# Design review: a nanobody against ribonuclease VapC

The starting design is a 120-residue nanobody (VHH) that sits on a largely helical, arginine-rich face of ribonuclease VapC from Actinomycetes. All structures and outcomes here come from computational prediction, and real binding may differ.

Target sequence: MIVVDGSAAALLFGDADRDSRVLSARRILREDLDWAVPEHWRIEVMSVVRGLSLAGTLSPERAARVVAWLGRVTVLTLPTVPALVRVCELRANLSAYDAAYVAVAESHGLTLVTADARISRSGAARCQIRVIS

Starting binder: EVQLVESGGGLVQPGGSLRLSCAASGFPISDSIVHWVRQAPGKGLEWIGRIKKDRSAKYAPSLKSLVTISRDNSKNTLYLQMNSLRAEDTATYYCVREDDDDIDFYELHWGQGTTVTVSS

In silico complex, binder last:
């Protein structure tokens, strides 16, 4: 079981022609399909879809495929209320959104998979982090 | 079951040429988008290029003049021709099938890789 953040999930729908991490993300996330996420994960992926759509780098057809996938994908949703103290402790190093992924990974003894190397470089996390590169 | 097997790697001198093969089984190579990627020791993955169902190819800008991707449908095999090889081309080379009909999770099938060593 792994914790998957929004940046890692967003790579699944990227263009391999433009970003080789797309192929890496699909490989890494397929190795363990037992995913755990905080409550806001689907909305965070939709926020990425919105940003890519407004930038003209995601077609309406591909956005619709992402929506369909988010509605069907089975994940273990981890509650964030027990993590709030830890999220607050991390406020100097991480956004609350990023800190929530770290906090749920820490409390459940899980590896966090992310495309954002800044989470690992902050040095604040007490969980194992796998950065997609 | 879908399988991809790369071959043709080995030791080559700088300035030399090499053709890698990717033999596909369990699916028609003509019905898929297939990529070539490589990984140098201690480095991340580098995308080389891809070929579409209609045989149109796209390449990484830095490699465009040095590589060619082609397909032989009768042998169900993809090729990567590499020319003017340099020490920085030393890597493990993979072919990767992309299933564009999968809406559940973008499905990729990877070969085991073939190693190319360019020795000066």

Numbering is sequential along each chain and follows no antibody scheme. In the binder's CDR3, Phe105 rests on target Leu12 and Trp69, and Tyr106 on target Leu12 and Arg26. Around them, binder Glu98, Asp104 and Glu107 form salt bridges with target Arg26, Arg72 and Arg30, respectively. CDR2 and framework Trp47 meet target Asp17, while binder His35, Leu45, Leu108 and Trp110 line the target helix from Ser20 to Arg27.

## Step 1: p.Asp101Tyr + p.Ile103Trp

This CDR3 pair is inferior by the score to the starting design, which remains the running best. Binder Asp101 originally grazes target Arg65, while binder Ile103 lies against target Arg72 and shares a backbone hydrogen bond with it. The variant cannot be placed reliably, so crowding by the new rings is only a possibility.

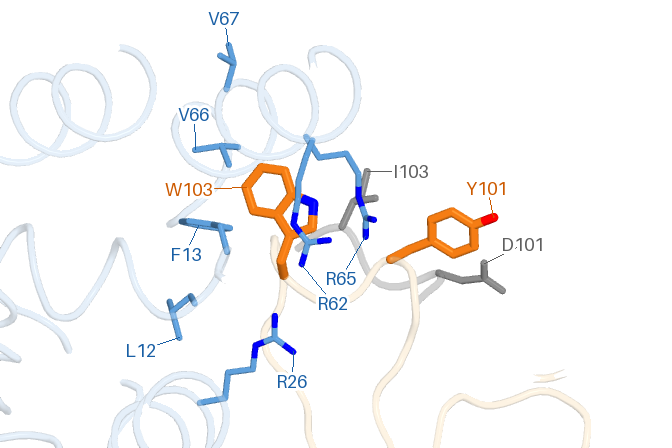
p.Ile103Trp and p.Asp101Tyr overlaid on the earlier pose near target Phe13, Arg62 and Arg65, with old side chains gray, new ones orange and target residues blue. These views use one predicted model apiece and draw its polar contacts as dashes; the text counts only contacts that most of the models share.

## Step 2: p.Arg50Asn + p.Asp104Gly

The combination is predicted to be damaging and is dropped. It removes the charges behind the salt bridges from CDR2 Arg50 to target Asp17 and from CDR3 Asp104 to target Arg72. Glycine may also loosen the loop, but no dependable structure shows what follows.

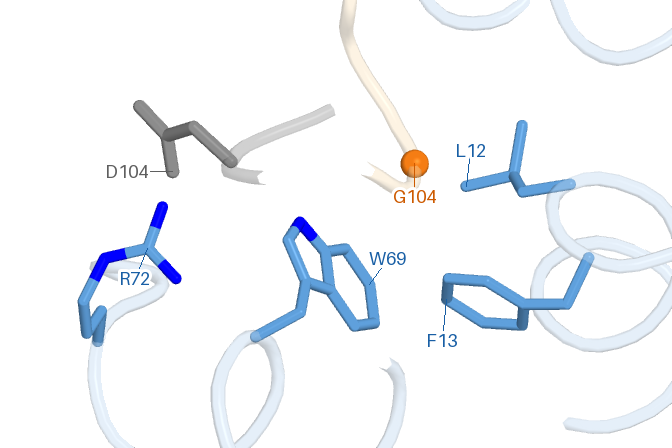
p.Asp104Gly superimposed on the earlier pose, with target Trp69 and Arg72.

## Step 3: p.Arg50Phe + p.Tyr106Leu

The modelled interface deteriorates, so the start stands. Phenylalanine cannot reproduce binder Arg50's salt bridge to target Asp17, and leucine lacks the flat ring that binder Tyr106 offers target Leu12 and Arg26. Either loss could matter, and the new contacts are uncertain.

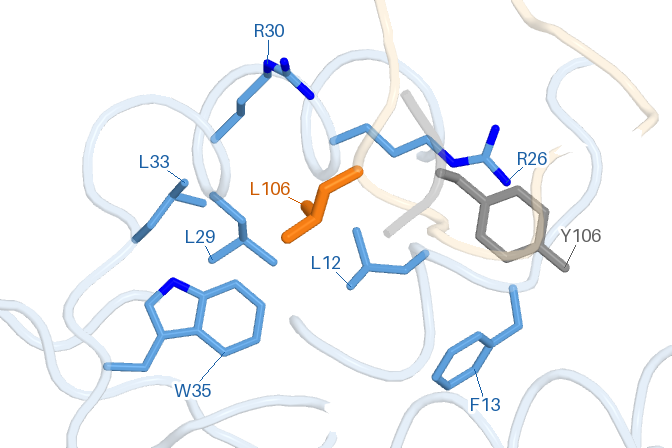
p.Tyr106Leu among target Leu12, Phe13 and Arg26.

## Step 4: p.Asp102Ser + p.Phe105Leu

These CDR3 mutations are computed to be unfavorable and are discarded. Binder Asp102 starts with a backbone hydrogen bond to target Arg65, which serine could in principle keep. Leucine would offer target Leu12 and Trp69 less surface than binder Phe105 does, though the pose is too doubtful to confirm this.

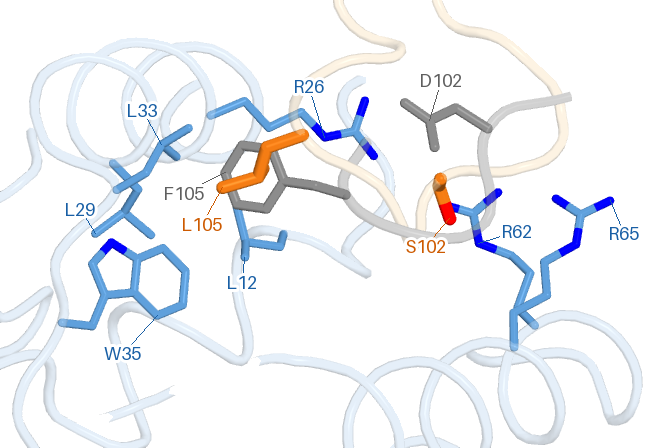
p.Phe105Leu and p.Asp102Ser with target Leu12, Arg26 and Arg65.

## Step 5: p.Phe105Arg + p.Tyr106Asp

By the score, this variant is inferior and goes no further. Both CDR3 rings covering target Leu12 give way to charged groups. No trustworthy pose emerges, but burying charge on a hydrophobic patch is a plausible cost.

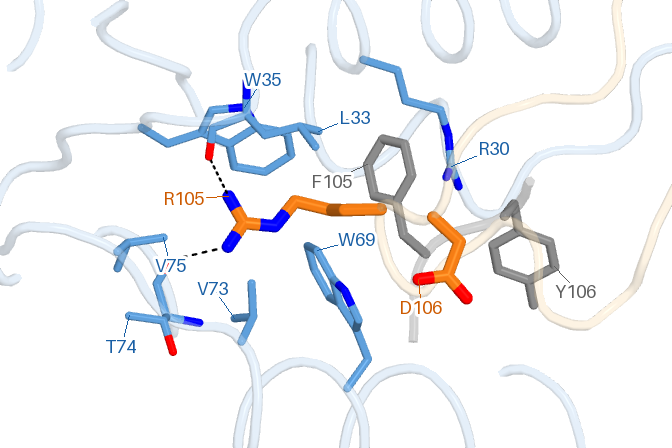
p.Phe105Arg and p.Tyr106Asp near target Arg30, Trp35 and Trp69.

## Step 6: p.Arg55Gly + p.Glu98Asp + p.Asp104Ile

Together these are predicted to be damaging, and none is kept. CDR2 Arg55 has no stable target contact, whereas CDR3 Glu98 and Asp104 pair with target Arg26 and Arg72. Shortening one acid and removing the other may disrupt that pairing, although the variant's placement is unresolved.

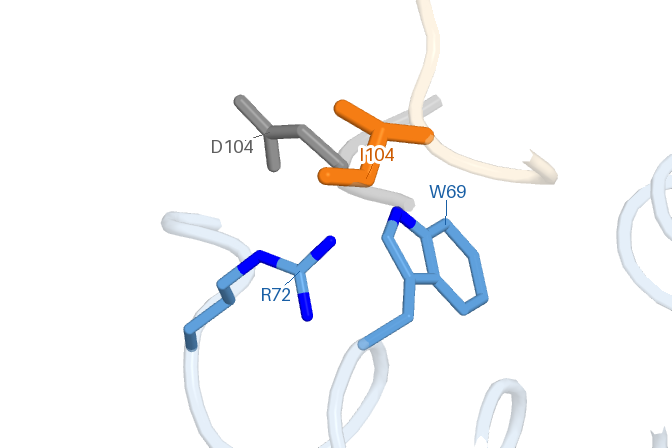
p.Asp104Ile beside target Trp69 and Arg72.

## Step 7: p.Val96Glu + p.Asp102Thr + p.Tyr106Asp

The computed effect is unfavorable, leaving the running best unchanged. In the starting CDR3, Val96 makes no lasting target contact, Asp102 has its backbone bond to target Arg65, and Tyr106 covers target Leu12 and Arg26. Losing the ring is a reasonable suspect, but there is no reliable pose to check.

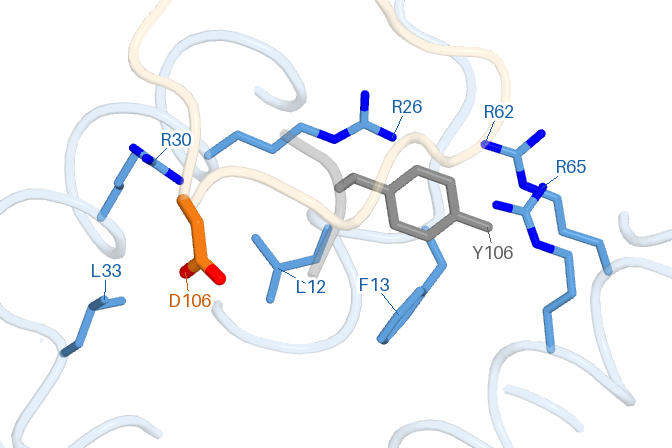
p.Tyr106Asp laid over the earlier pose, with target Leu12, Phe13 and Arg26.

## Step 8: p.Glu98Asp + p.Phe105Pro + p.Glu107Asp

This CDR3 set is inferior by the score and is set aside. The acids reaching target Arg26 and Arg30 each shorten by a carbon, while proline removes the ring on target Leu12 and Trp69 and constrains the backbone. With the resulting geometry uncertain, any of these could be responsible.

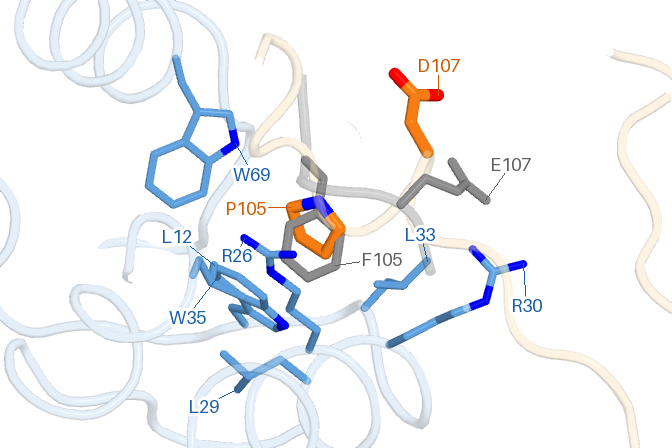
p.Phe105Pro and p.Glu107Asp with target Leu12, Arg30 and Trp69.

## Step 9: p.Ile103Trp + p.Phe105Leu

The modelled interface deteriorates, and the pair is rejected. CDR3 gains bulk where it meets target Arg72 and loses a ring at target Leu12 and Trp69. No credible pose results. Both mutations appear in earlier unfavorable pairs, but neither is tested alone.

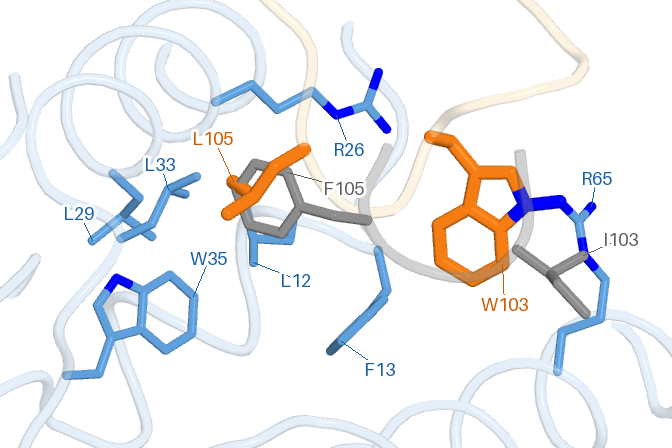
p.Phe105Leu and p.Ile103Trp near target Leu12, Phe13 and Arg65.

## Step 10: p.His35Tyr + p.Asp102Gln

The pair is predicted to be tolerated, with no clear gain, and is not adopted. In CDR1, Tyr35 keeps histidine's contact with target Leu23 and also reaches target Ala16. In CDR3, Gln102 loses the backbone bond to target Arg65, only brushing it and Arg26, and binder Trp47 leaves target Asp17. Gains and losses may cancel.

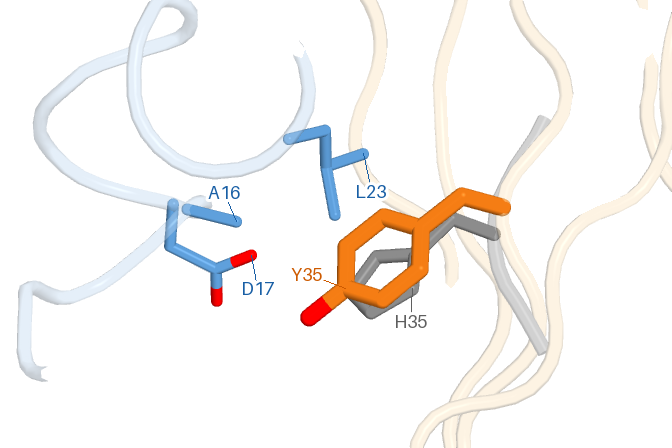
p.His35Tyr with target Ala16, Asp17 and Leu23.

## Step 11: p.Asp104Gln + p.Tyr106Asp

This change is computed to be unfavorable, so the start is still the running best. CDR3 gives up the charge facing target Arg72 and the ring on target Leu12 and Arg26, and its new position is unclear. Every variant so far with binder Asp106 fares worse, suggesting that nearby arginines do not make this a good site for an acid.

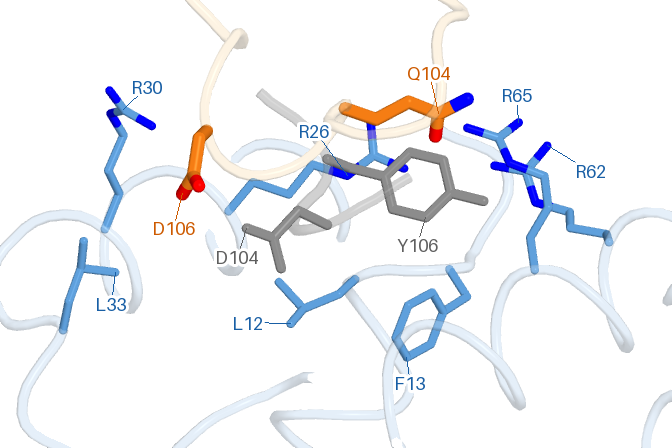
p.Tyr106Asp and p.Asp104Gln overlaid on the earlier pose near target Leu12, Arg26 and Arg65.

## Step 12: p.Ile103Glu + p.Leu108Val

The variant is superior by the score and becomes the running best. In CDR3, Glu103 keeps the backbone bond to target Arg72 without isoleucine's packing, and Val108 stays on target Arg26 but leaves Leu23. Framework Leu45 also loses target Ser24. These lost contacts do not explain the gain, though added negative charge may suit this basic surface.

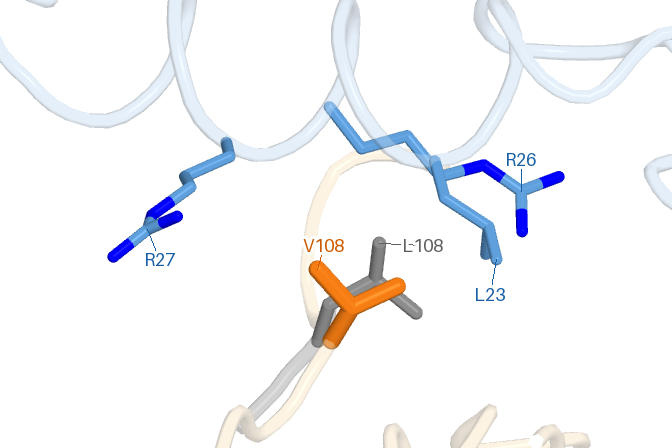
p.Leu108Val beside target Leu23, Arg26 and Arg27.

## Step 13: p.Arg50Tyr + p.Asp100Glu

By the score, this pair is about level with the new running best and is not retained. CDR2 Tyr50 replaces the salt bridge to target Asp17 with packing. CDR3 Glu100 skims target Arg65, where aspartate had no stable contact, and binder Trp47 gains target Ala16. The Arg50 salt bridge therefore looks dispensable.

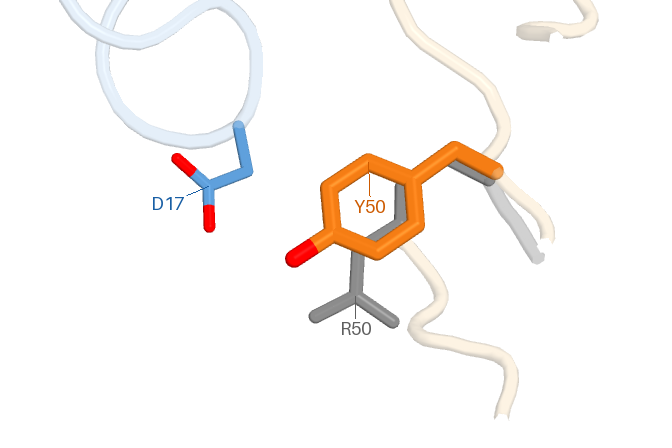
p.Arg50Tyr next to target Asp17.

## Step 14: p.Arg50Tyr + p.Tyr106Phe + p.Val108Thr

The modelled interface improves, and all three mutations carry forward. Binder Tyr50 again trades the salt bridge for packing on target Asp17, and Thr108 keeps valine's contact with target Arg26. Binder Phe106 holds target Leu12 and Arg26 but exchanges target Leu33 and Trp35 for Phe13 and Trp69. Framework Leu45 regains target Ser24, and Trp47 adds target Ala16.

Without its hydroxyl, the ring may settle more readily among the target's aromatic residues, although this step does not isolate that effect.

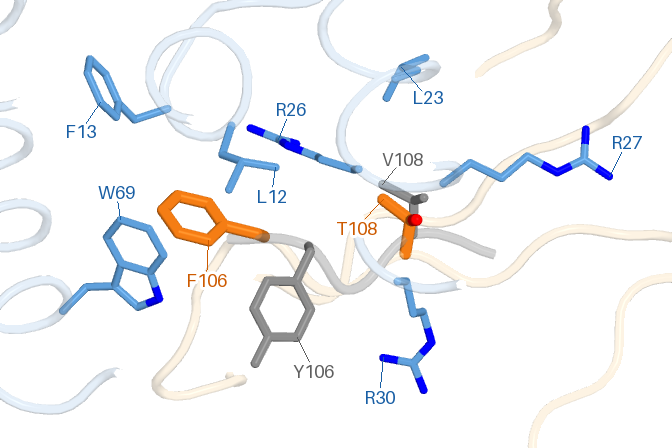
p.Tyr106Phe and p.Val108Thr among target Leu12, Phe13, Arg26 and Trp69.

## Step 15: p.Glu103Val + p.Phe105Leu + p.Phe106Asp

This CDR3 set is predicted to be severely damaging and is discarded. In the running best, binder Phe105 now lies on target Phe13, Arg65 and Val66, beside the patch under Phe106. Both rings disappear, along with the acid at the position backbone-bonded to target Arg72. No convincing pose remains, plausibly because the interface loses its hydrophobic center.

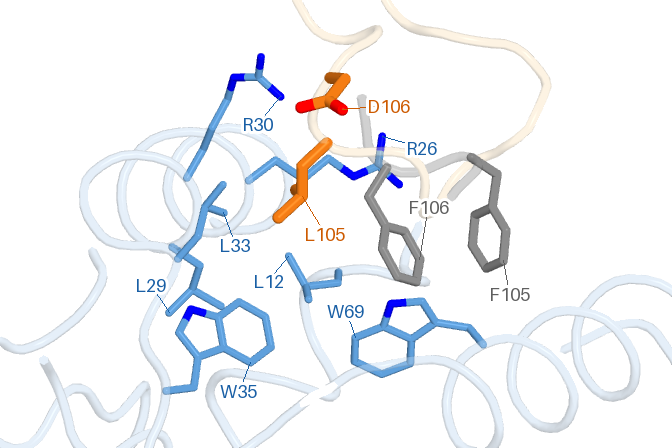
p.Phe105Leu and p.Phe106Asp superimposed on the earlier pose, with target Leu12, Arg26 and Trp69.

## Step 16: p.Ile33Leu + p.Lys53Pro + p.Asp101Ser

Predicted to be advantageous, these mutations join the running best. Binder positions 33 in CDR1 and 53 in CDR2 have no persistent target contact before or after. CDR3 Ser101 gains a backbone hydrogen bond to target Arg65 that aspartate lacked, and binder Phe106 gains one to target Arg26. A small neutral residue may let the loop seat better, but indirect help from the other mutations is also possible.

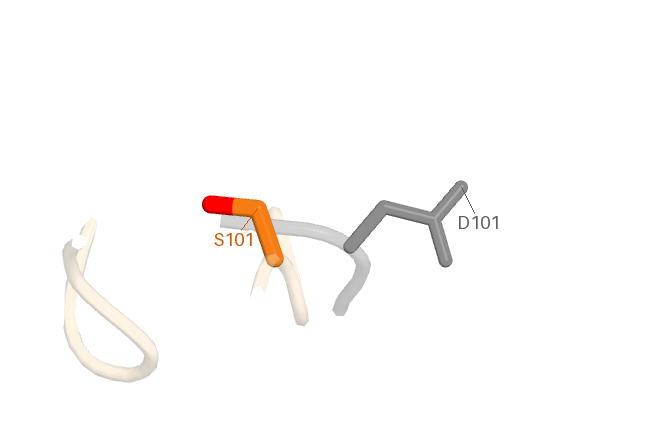
p.Asp101Ser, with no target residue near enough to be drawn.

## Step 17: p.Val34Met + p.Arg55Gly + p.Phe106Tyr

The result is computed to be unfavorable, and the running best holds. Binder positions 34 in CDR1 and 55 in CDR2 remain without steady contacts. Binder Tyr106 keeps its packing on target Leu12 and Arg26 but loses Phe13, Trp69 and the backbone bond to Arg26. Although binder Phe105 picks up target Trp69, Ser101 loses its bond to target Arg65 and Glu107 its packing on target Arg30. This agrees with step 14 in suggesting phenylalanine over tyrosine, again with other mutations present.

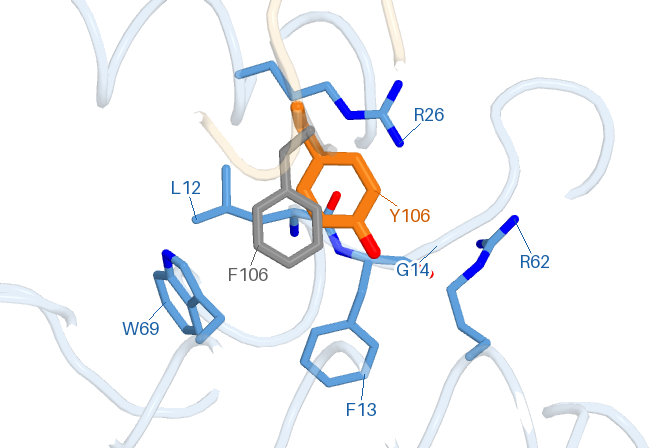
p.Phe106Tyr among target Leu12, Phe13, Arg26 and Trp69.

## The resulting design

The overall best comes from step 16 and accumulates the mutations of steps 12, 14 and 16: p.Ile33Leu + p.Arg50Tyr + p.Lys53Pro + p.Asp101Ser + p.Ile103Glu + p.Tyr106Phe + p.Leu108Thr. It is far superior to the start by the score, and its interface is predicted with moderate confidence.

Final binder: EVQLVESGGGLVQPGGSLRLSCAASGFPISDSLVHWVRQAPGKGLEWIGYIKPDRSAKYAPSLKSLVTISRDNSKNTLYLQMNSLRAEDTATYYCVREDDSDEDFFETHWGQGTTVTVSS

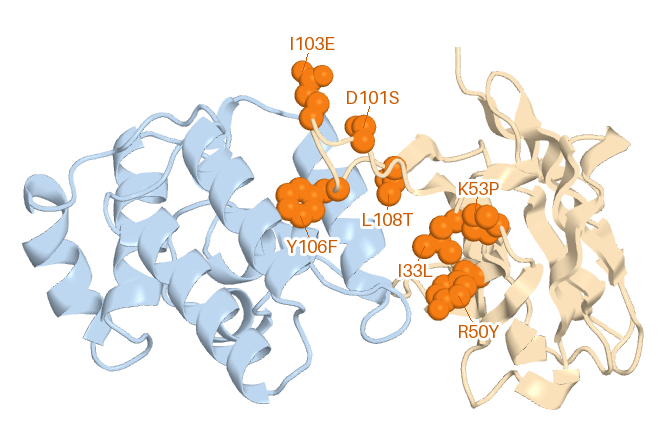
The whole final complex, with the target pale blue, the binder pale orange and side chains that differ from the start as orange spheres.

## What this target wants from a binder

The predictions favor an aromatic CDR3 center flanked by acids. Binder Phe105 lies on target Phe13, Arg62 and Arg65, and Phe106 on target Leu12, Phe13, Arg26 and Trp69. Binder Glu98, Asp100 and Glu107 form salt bridges with target Arg26, Arg65 and Arg30, respectively. Backbone hydrogen bonds tie binder Ser101, Glu103 and Phe106 to target arginines, so loop shape probably matters alongside charge.

At the periphery, binder Trp47, Tyr50 and Lys58 surround target Asp17, with lysine supplying the countercharge, while binder His35, Leu45 and Trp110 cover target Leu23. The predictions accept arginine or tyrosine at binder position 50, and the smaller valine or threonine at 108.

They disfavor variants that remove the ring at binder position 105 or 106, put tryptophan at 103, or shorten Glu98 or Glu107. Variants replacing Asp104 also fare worse, although its salt bridge is absent from the final model. Every mutation comes in a combination, so each of these preferences is an inference.